Trp66 is the most distinctive residue of this site on a streptococcal TlpA family protein disulfide reductase, a large aromatic side chain directly preceding the Cys67-Glu68-Pro69-Cys70 motif. The structures and outcomes below are model predictions, untested by experiment.

Target sequence: MSQQKTEKTEKSHEQHAQSDSNDNGLQSVVEGQKAPELKLKDKDGKDVSLADYAGKKIYLNFWASWCEPCKDEMPHLEKVYQKYKNDPNYAFLSVVAPNDAKYGNTSSTDSSEQKILETAKAAGITYPVLYDQNNGALNSYSLRAFPSHVFINSDGTVNKVFAGELNQETLEAGLKALK

Starting 73-residue minibinder: GVYSFDPTEEERKEILRNAEEILRLLEEGKITPKEVKEEYPEIYGYMGALLYFSDDEELKELIKRLIELVEKQ

A model of the two together, with the target as the first chain:
């Protein structure tokens, strides 16, 4: 069994091909399994966890302010957010890793919180921008690309992981498929 | 568009060329650490993500040297 070959599907819309793997035991975000917990901060410094959204269908967008494809999709994400922002069954969230010392994101080459917020404002997004701490989300979710998209069912299980730029139609289909 | 943390061989070669060029400019004093972040924010950001997420240790060694020079001062 080739452990390194299990990553050949890393750009798939579905992580379908890893079923009989005897990998070195590293797992974080796997379709059909419980989503890893998140311990984040919002822009006001308030603690936010994934558990705060228990029972909701959850969309997570992982991005970085230097990431041009991340920014290119933002108008589409915003348009979908506007449709779902008042639906109590959904949570539509994004995650970044500011490099300010207070967040402890020692592996981040993103910008300060202030510059990240300026980028978000310039892009016109209004959905929540949440801040990773101590590299926690990056470690737990084992991202393979930016942008990354994680769709979580209301029971907390991962429905789908998507890497790369989305359009409005694909994002809406992902949301509608959530249970 | 996507910034993959598992680049193809061709993408890997391009990343290495960019890293080597920036390193040479830094070592020759033709660009400052601040200028790397301001003039090449997308390339620098992606290299940082590769250093963290990629399993390619050879690629990561060159990137690590670049980032250490930029962050050292």
């Amino acid at each position: 069994m080739s452990q390194q070959k299990t990553e050949k599907t890393e750009k798939s819309h579905e992580q379908h091909a890893q079923s009989d793997s005897n990998d070195n035991g590293l797992q974080s975000v796997v379709e059909g399994q419980k989503a890893p917990e998140l311990k984040l901060k919002d822009k006001d410094g308030k603690d936010v966890s994934l558990a705060d959204y228990a029972g909701k269908k959850i969309y997570l967008n992982f991005w970085a302010s230097w990431c041009e494809p991340c920014k290119d999709e933002m108008p589409h994400l915003e348009k979908v957010y506007q449709k779902y922002k008042n639906d109590p069954n959904y949570a539509f969230l994004s995650v970044v890793a500011p490099n300010d010392a207070k967040y402890g994101n020692t592996s981040s080459t993103d910008s300060s919180e202030q510059k990240i917020l300026e980028t978000a404002k310039a892009a016109g997004i209004t959905y929540p921008v949440l801040y990773d701490q101590n590299n926690g989300a990056l470690n737990s979710y084992s991202l393979r690309a930016f942008p990354s998209h994680v769709f979580i069912n209301s029971d907390g299980t991962v429905n789908k992981v998507f890497a790369g730029e989305l359009n409005q139609e694909t994002l809406e289909a992902g949301l509608k498929a959530l249970k | 568009g996507v910034y993959s943390f598992d680049p193809t061989e061709e993408e890997r070669k391009e990343i290495l060329r960019n890293a080597e060029e920036i390193l040479r400019l830094l070592e020759e004093g033709k660009i400052t650490p601040k200028e790397v972040k301001e003039e090449y924010p997308e390339i620098y950001g992606y290299m940082g993500a590769l250093l963290y997420f990629s399993d390619d240790e050879e690629l990561k060694e060159l990137i690590k040297r670049l980032i250490e020079l930029v962050e050292k001062q």

The binder's N-terminal loop forms backbone hydrogen bonds with the target's Arg144, Phe146 and Glu165, while its third helix lies against the target's Trp66, Thr109 and Leu138. Each design modifies the current lead, initially the starting binder, and is compared with it. All replacements are in the binder.

## Design 1: F5T, G45N, Y52Q

Together, F5T, G45N and Y52Q are predicted to be strongly deleterious. In the lead, Phe5 rests on target residues 143–146, Gly45 hydrogen-bonds through its backbone to target Thr109, and Tyr52 contacts target Ser107, Leu138 and Asn139. The variant has no reliable pose, and the three effects cannot be separated.

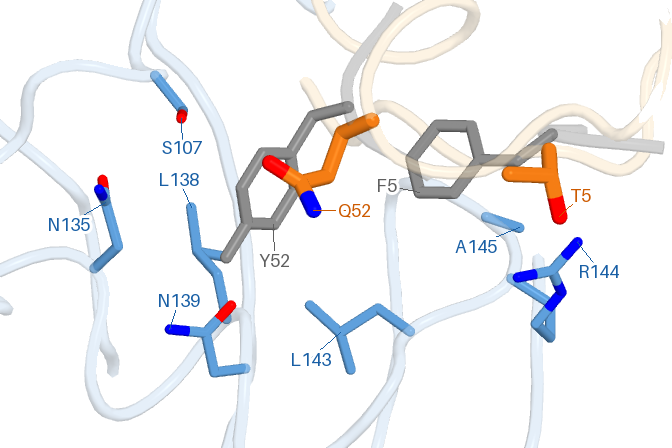
Y52Q and F5T overlaid on the lead's pose near target Leu138 and Arg144, with old side chains gray, new ones orange and target residues blue. Only one of the repeated predictions is pictured each time, with dashes for its possible hydrogen bonds; the description keeps to bonds found in a majority of the models.

## Design 2: G1Q

G1Q scores below the current lead. Gly1 makes two hydrogen bonds to target Glu165; glutamine keeps only the one between backbones, and the pose shifts. Glycine's flexibility may help the terminus form both.

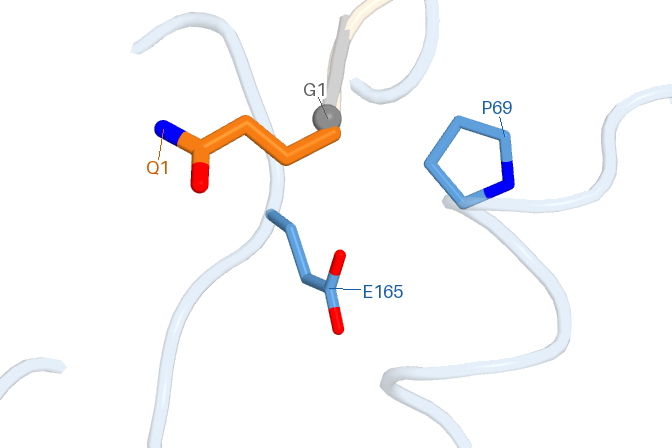
G1Q with target Pro69 and Glu165.

## Design 3: I15V

I15V is predicted to be neutral and is not retained. Neither side chain at this first-helix position touches the target consistently, and losing one carbon appears to be tolerated.

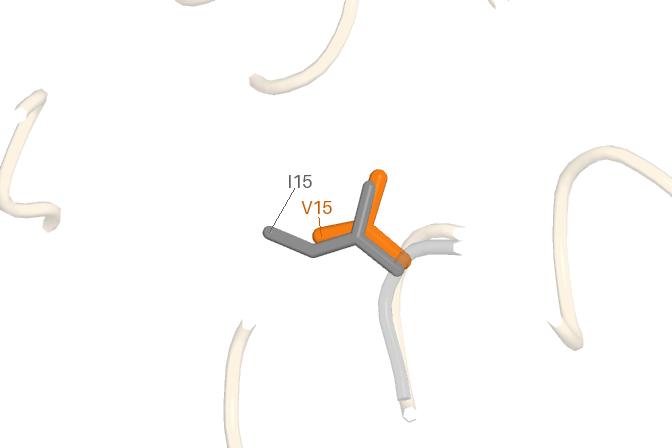
I15V, with no target residue close enough to be drawn.

## Design 4: F5E, D6Y, Y52T

The combination of F5E, D6Y and Y52T scores far below the lead. It removes two aromatic side chains from the interface, along with the charge that pairs Asp6 with target Arg144. Any of these losses could explain why the binder is no longer placed with confidence.

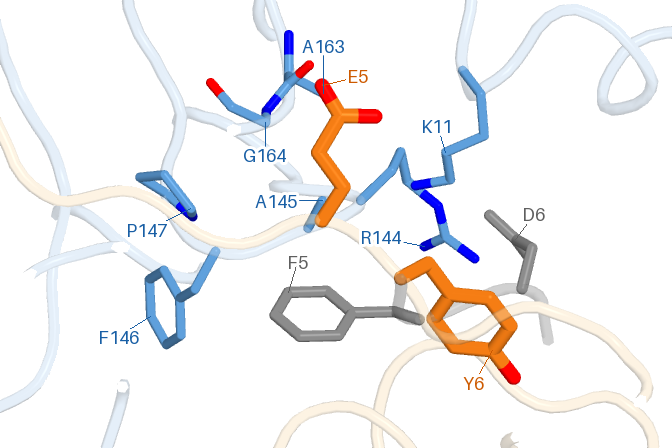
F5E and D6Y overlaid on the lead's pose near target Arg144, Ala145 and Phe146.

## Design 5: Y3V

On its own, Y3V is predicted to be strongly deleterious. Tyr3 lies against target Trp66, Cys67 and Pro69, and its backbone bonds to target Phe146. Valine yields no dependable pose, probably because a short, branched side chain cannot cover the surface that a flat ring does.

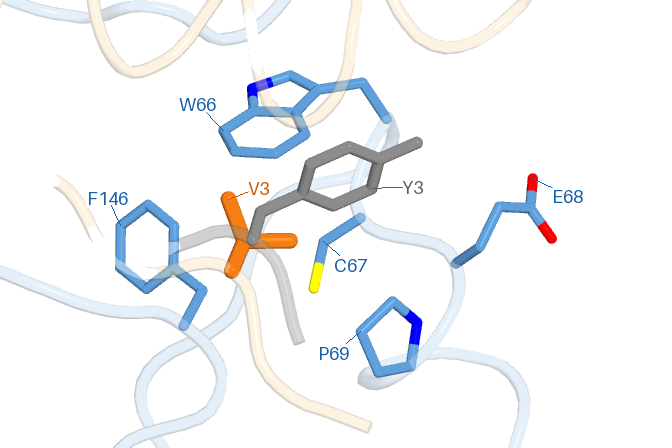
Y3V with target Trp66, Cys67, Pro69 and Phe146.

## Design 6: A49I

A49I falls far below the current lead in score. Ala49 presents a single methyl group from the third helix to target Trp66. With isoleucine the binding geometry becomes uncertain, suggesting that there is little room between helix and indole ring.

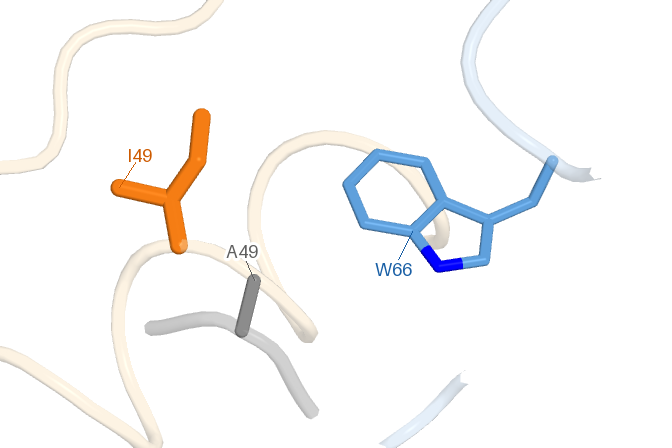
A49I beside target Trp66.

## Design 7: G45H, Y52T, F53E

G45H, Y52T and F53E are jointly predicted to be highly deleterious. They add bulk near target Thr109, shorten the side chain facing target Leu138, and put a charge where Phe53 meets target Leu138 and Leu143. No convincing complex emerges, and no single replacement can be held responsible.

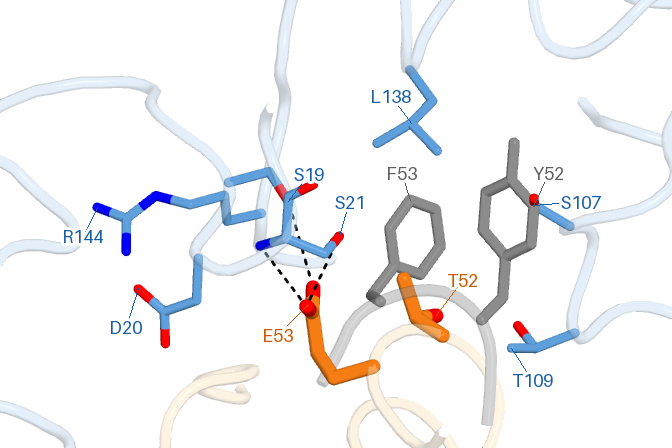
F53E and Y52T with target Ser107, Leu138 and Arg144.

## Design 8: I43E

I43E is predicted to be beneficial and becomes the current lead. Position 43 in the third helix has no persistent target contact before or after, so the contacts do not explain the gain. Glutamate may simply suit the binder's own surface better.

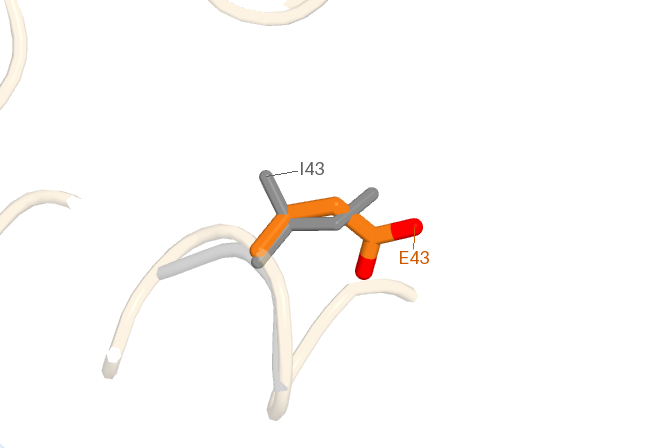
I43E, with the old binder overlaid on the new pose and no target residue close enough to be drawn.

## Design 9: Y3H, P41E, L62K

With Y3H, P41E and L62K, the design scores above the lead, and all three are carried forward. His3 preserves tyrosine's contacts, consistent with a need for a flat ring. Whereas Pro41 only grazes target Trp66, Glu41 packs against it and forms a salt bridge with target Lys115. Position 62, in the fourth helix, has no steady target contact either way. The new bridge is a plausible source of the gain, but its effect is not isolated.

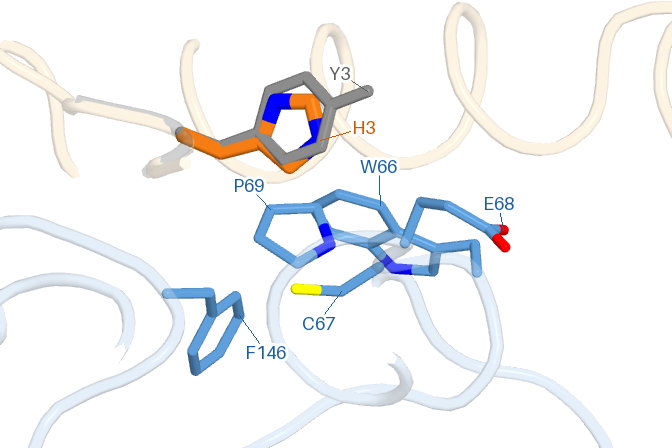
Y3H with target Trp66, Cys67, Pro69 and Phe146, the old binder overlaid on the new pose.

## Design 10: D6S

D6S is predicted to be deleterious. Serine, short and uncharged, scarcely reaches target Arg144, and Asp6's salt bridge disappears. The arginine also loses its bonds to the binder's Asp55 and Phe53 backbone, which suggests that Asp6 holds it in position for other partners.

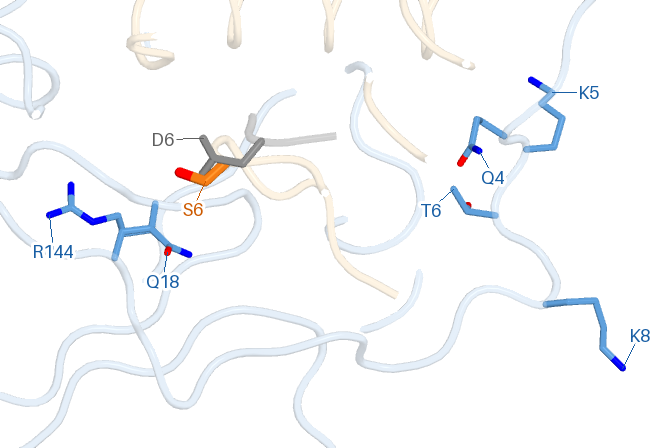
D6S with target Arg144.

## Design 11: G45V

The single replacement G45V scores far below the current lead. Gly45 now makes only glancing contact with target Trp66 and Thr109, yet valine leaves no trustworthy pose. Like the asparagine and histidine tried earlier, it may crowd a spot where the helix closely approaches the target.

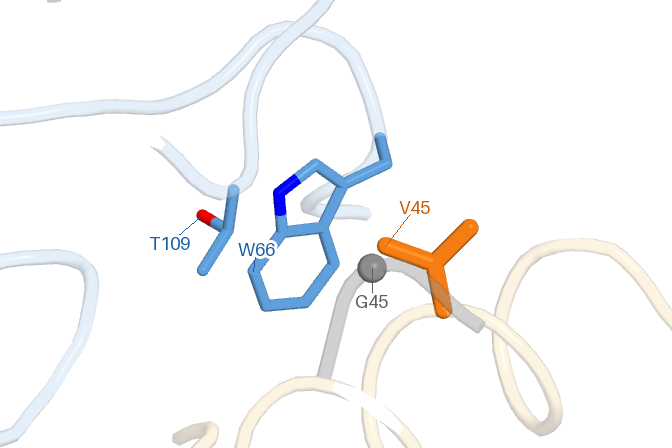
G45V with target Trp66 and Thr109.

## Design 12: V2L, H3E, E41F

A strongly deleterious effect is predicted for V2L, H3E and E41F together. They enlarge the side chain resting on target Gly164, exchange the ring beside target Trp66 for a carboxylate, and remove the partner of target Lys115. The pose becomes unreliable, as it does with Y3V, although each replacement could contribute.

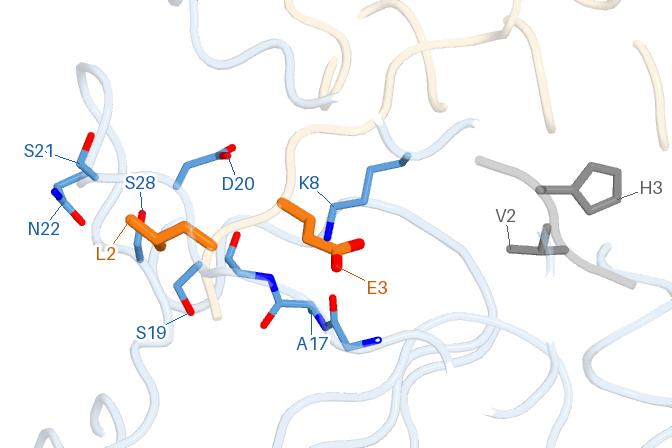
H3E and V2L overlaid on the lead's pose, with target Lys8 and residues 16–22.

## Design 13: F53L, D56E

F53L combined with D56E scores far below the lead. Leu53 still meets target Leu138, but loses phenylalanine's contact with target Leu143 and the backbone hydrogen bond to target Arg144. Loop position 56 makes no lasting contact in either form, so F53L is the likelier cause.

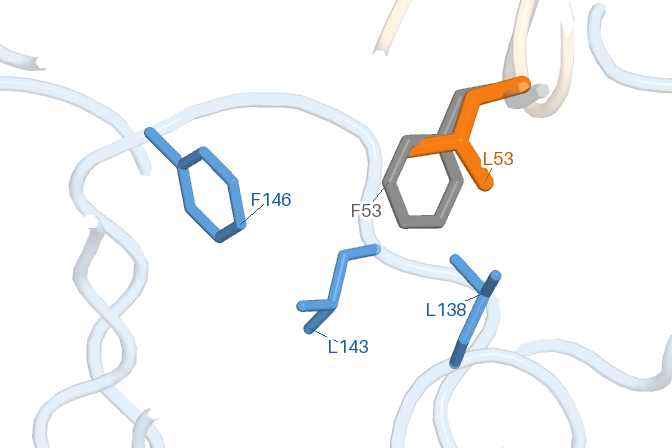
F53L with target Leu138, Leu143 and Phe146.

## Design 14: E38R, D55E

E38R and D55E are together predicted to be neutral, and the lead stands. Position 38, in the second helix, has no stable target contact with either charge. Glu55 merely brushes target Arg144, so the salt bridge made by Asp55 seems dispensable.

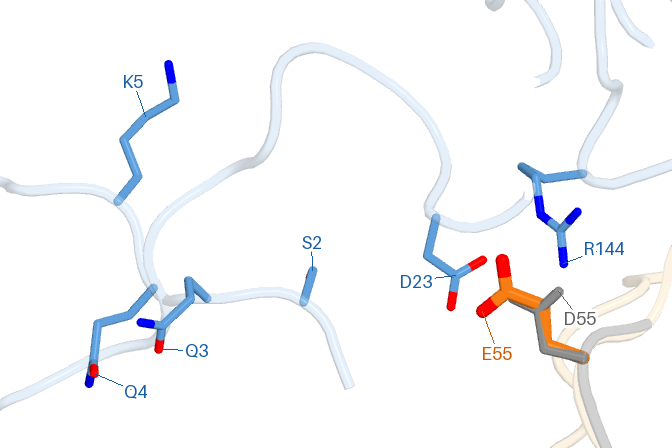
D55E with target Arg144.

## Design 15: G1M, T8D, F53Q

The design bearing G1M, T8D and F53Q scores below the current lead. Met1 gains contact with target Pro69 but, like Gln1, keeps only one bond to target Glu165. Position 8 remains out of steady contact. Gln53 keeps the backbone bond to target Arg144 but trades nonpolar packing for a hydrogen bond to the backbone of target Leu143, while the binder's Tyr52 disengages from target Leu138 and Asn139. The new contacts apparently do not offset the losses.

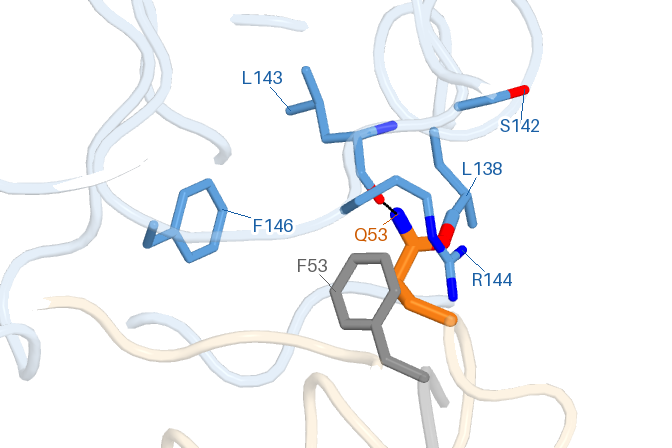
F53Q with target Leu138, Leu143 and Arg144.

## Design 16: Y52K, D55N

Y52K with D55N is predicted to be beneficial, giving a new lead. Lys52 lies against target Asn135 in place of tyrosine's contacts with target Ser107, Leu138 and Asn139. Asn55 gives up the salt bridge to target Arg144, and the binder's Phe53 loses contact with target Leu143. These changes do not readily explain the gain, but they suggest that none of the lost contacts is essential.

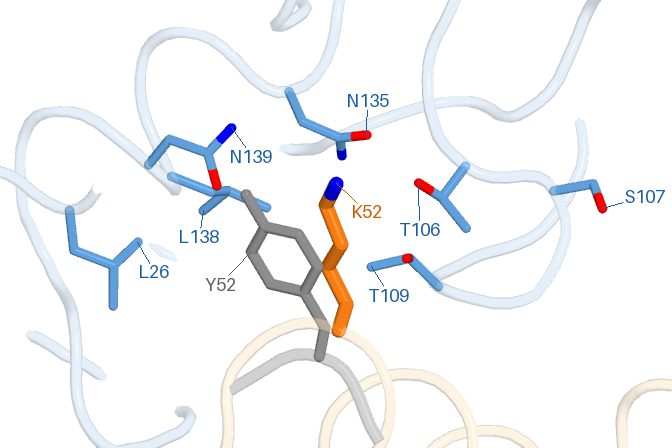
Y52K with target Ser107, Asn135, Leu138 and Asn139.

## Design 17: E41K, E42K

The double charge reversal E41K and E42K scores far below the current lead. Lys41 still touches target Trp66 and hydrogen-bonds to target Ser65, but the bridge to target Lys115 is gone. Lys42 hardly reaches target Glu68, against which Glu42 packs, despite now carrying the complementary charge. Losing the bridge and placing a like charge near Lys115 may explain much of the decline.

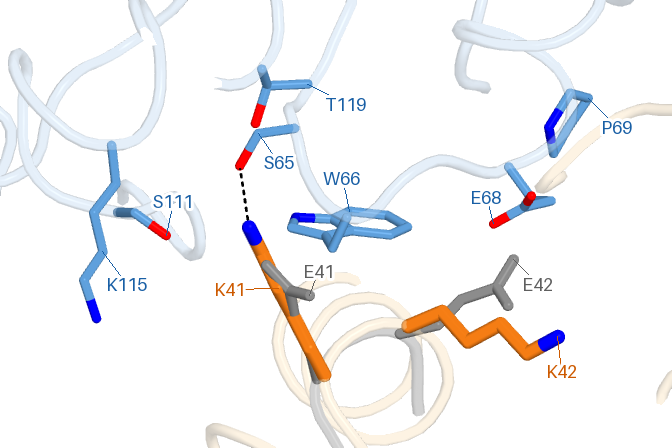
E41K and E42K with target Ser65, Trp66, Glu68 and Lys115.

## What the target asks of a binder

Design 16 is the best overall, carrying Y3H, P41E, I43E, Y52K, D55N and L62K. It scores far above the starting binder, and its interface is predicted with confidence.

Final sequence: GVHSFDPTEEERKEILRNAEEILRLLEEGKITPKEVKEEYEEEYGYMGALLKFSNDEELKEKIKRLIELVEKQ

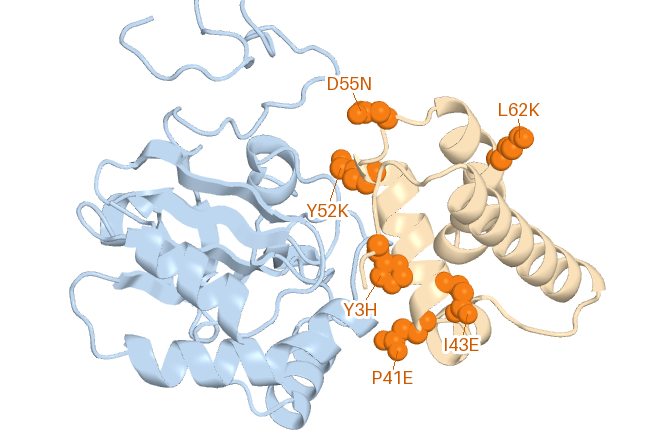
The final complex, with the target pale blue, the binder pale orange and side chains that differ from the start as orange spheres.

The predictions favor an N-terminal loop bonded to the target's backbone, with glycine at position 1 by Glu165, a flat ring at 3 over Trp66, Cys67 and Pro69, and aspartate at 6 for Arg144. The binder's Val2 and Phe5 also pack along this stretch, although neither is varied alone.

In the third helix, they favor small residues at 45 and 49, where the binder's Ala49 and Tyr46 meet target Trp66. Designs replacing multiple residues also support glutamate at 41 for target Lys115, phenylalanine at 53 for target Leu138, and lysine at 52 by target Asn135. Glutamate is preferred at 43 without a direct contact, and the binder's unchanged Glu71 meets target Ser107 and Ser108 in the final model.

The predictions disfavor bulk at 45 or 49, loss of the ring at 3 or the charge at 6, and lysines at both 41 and 42.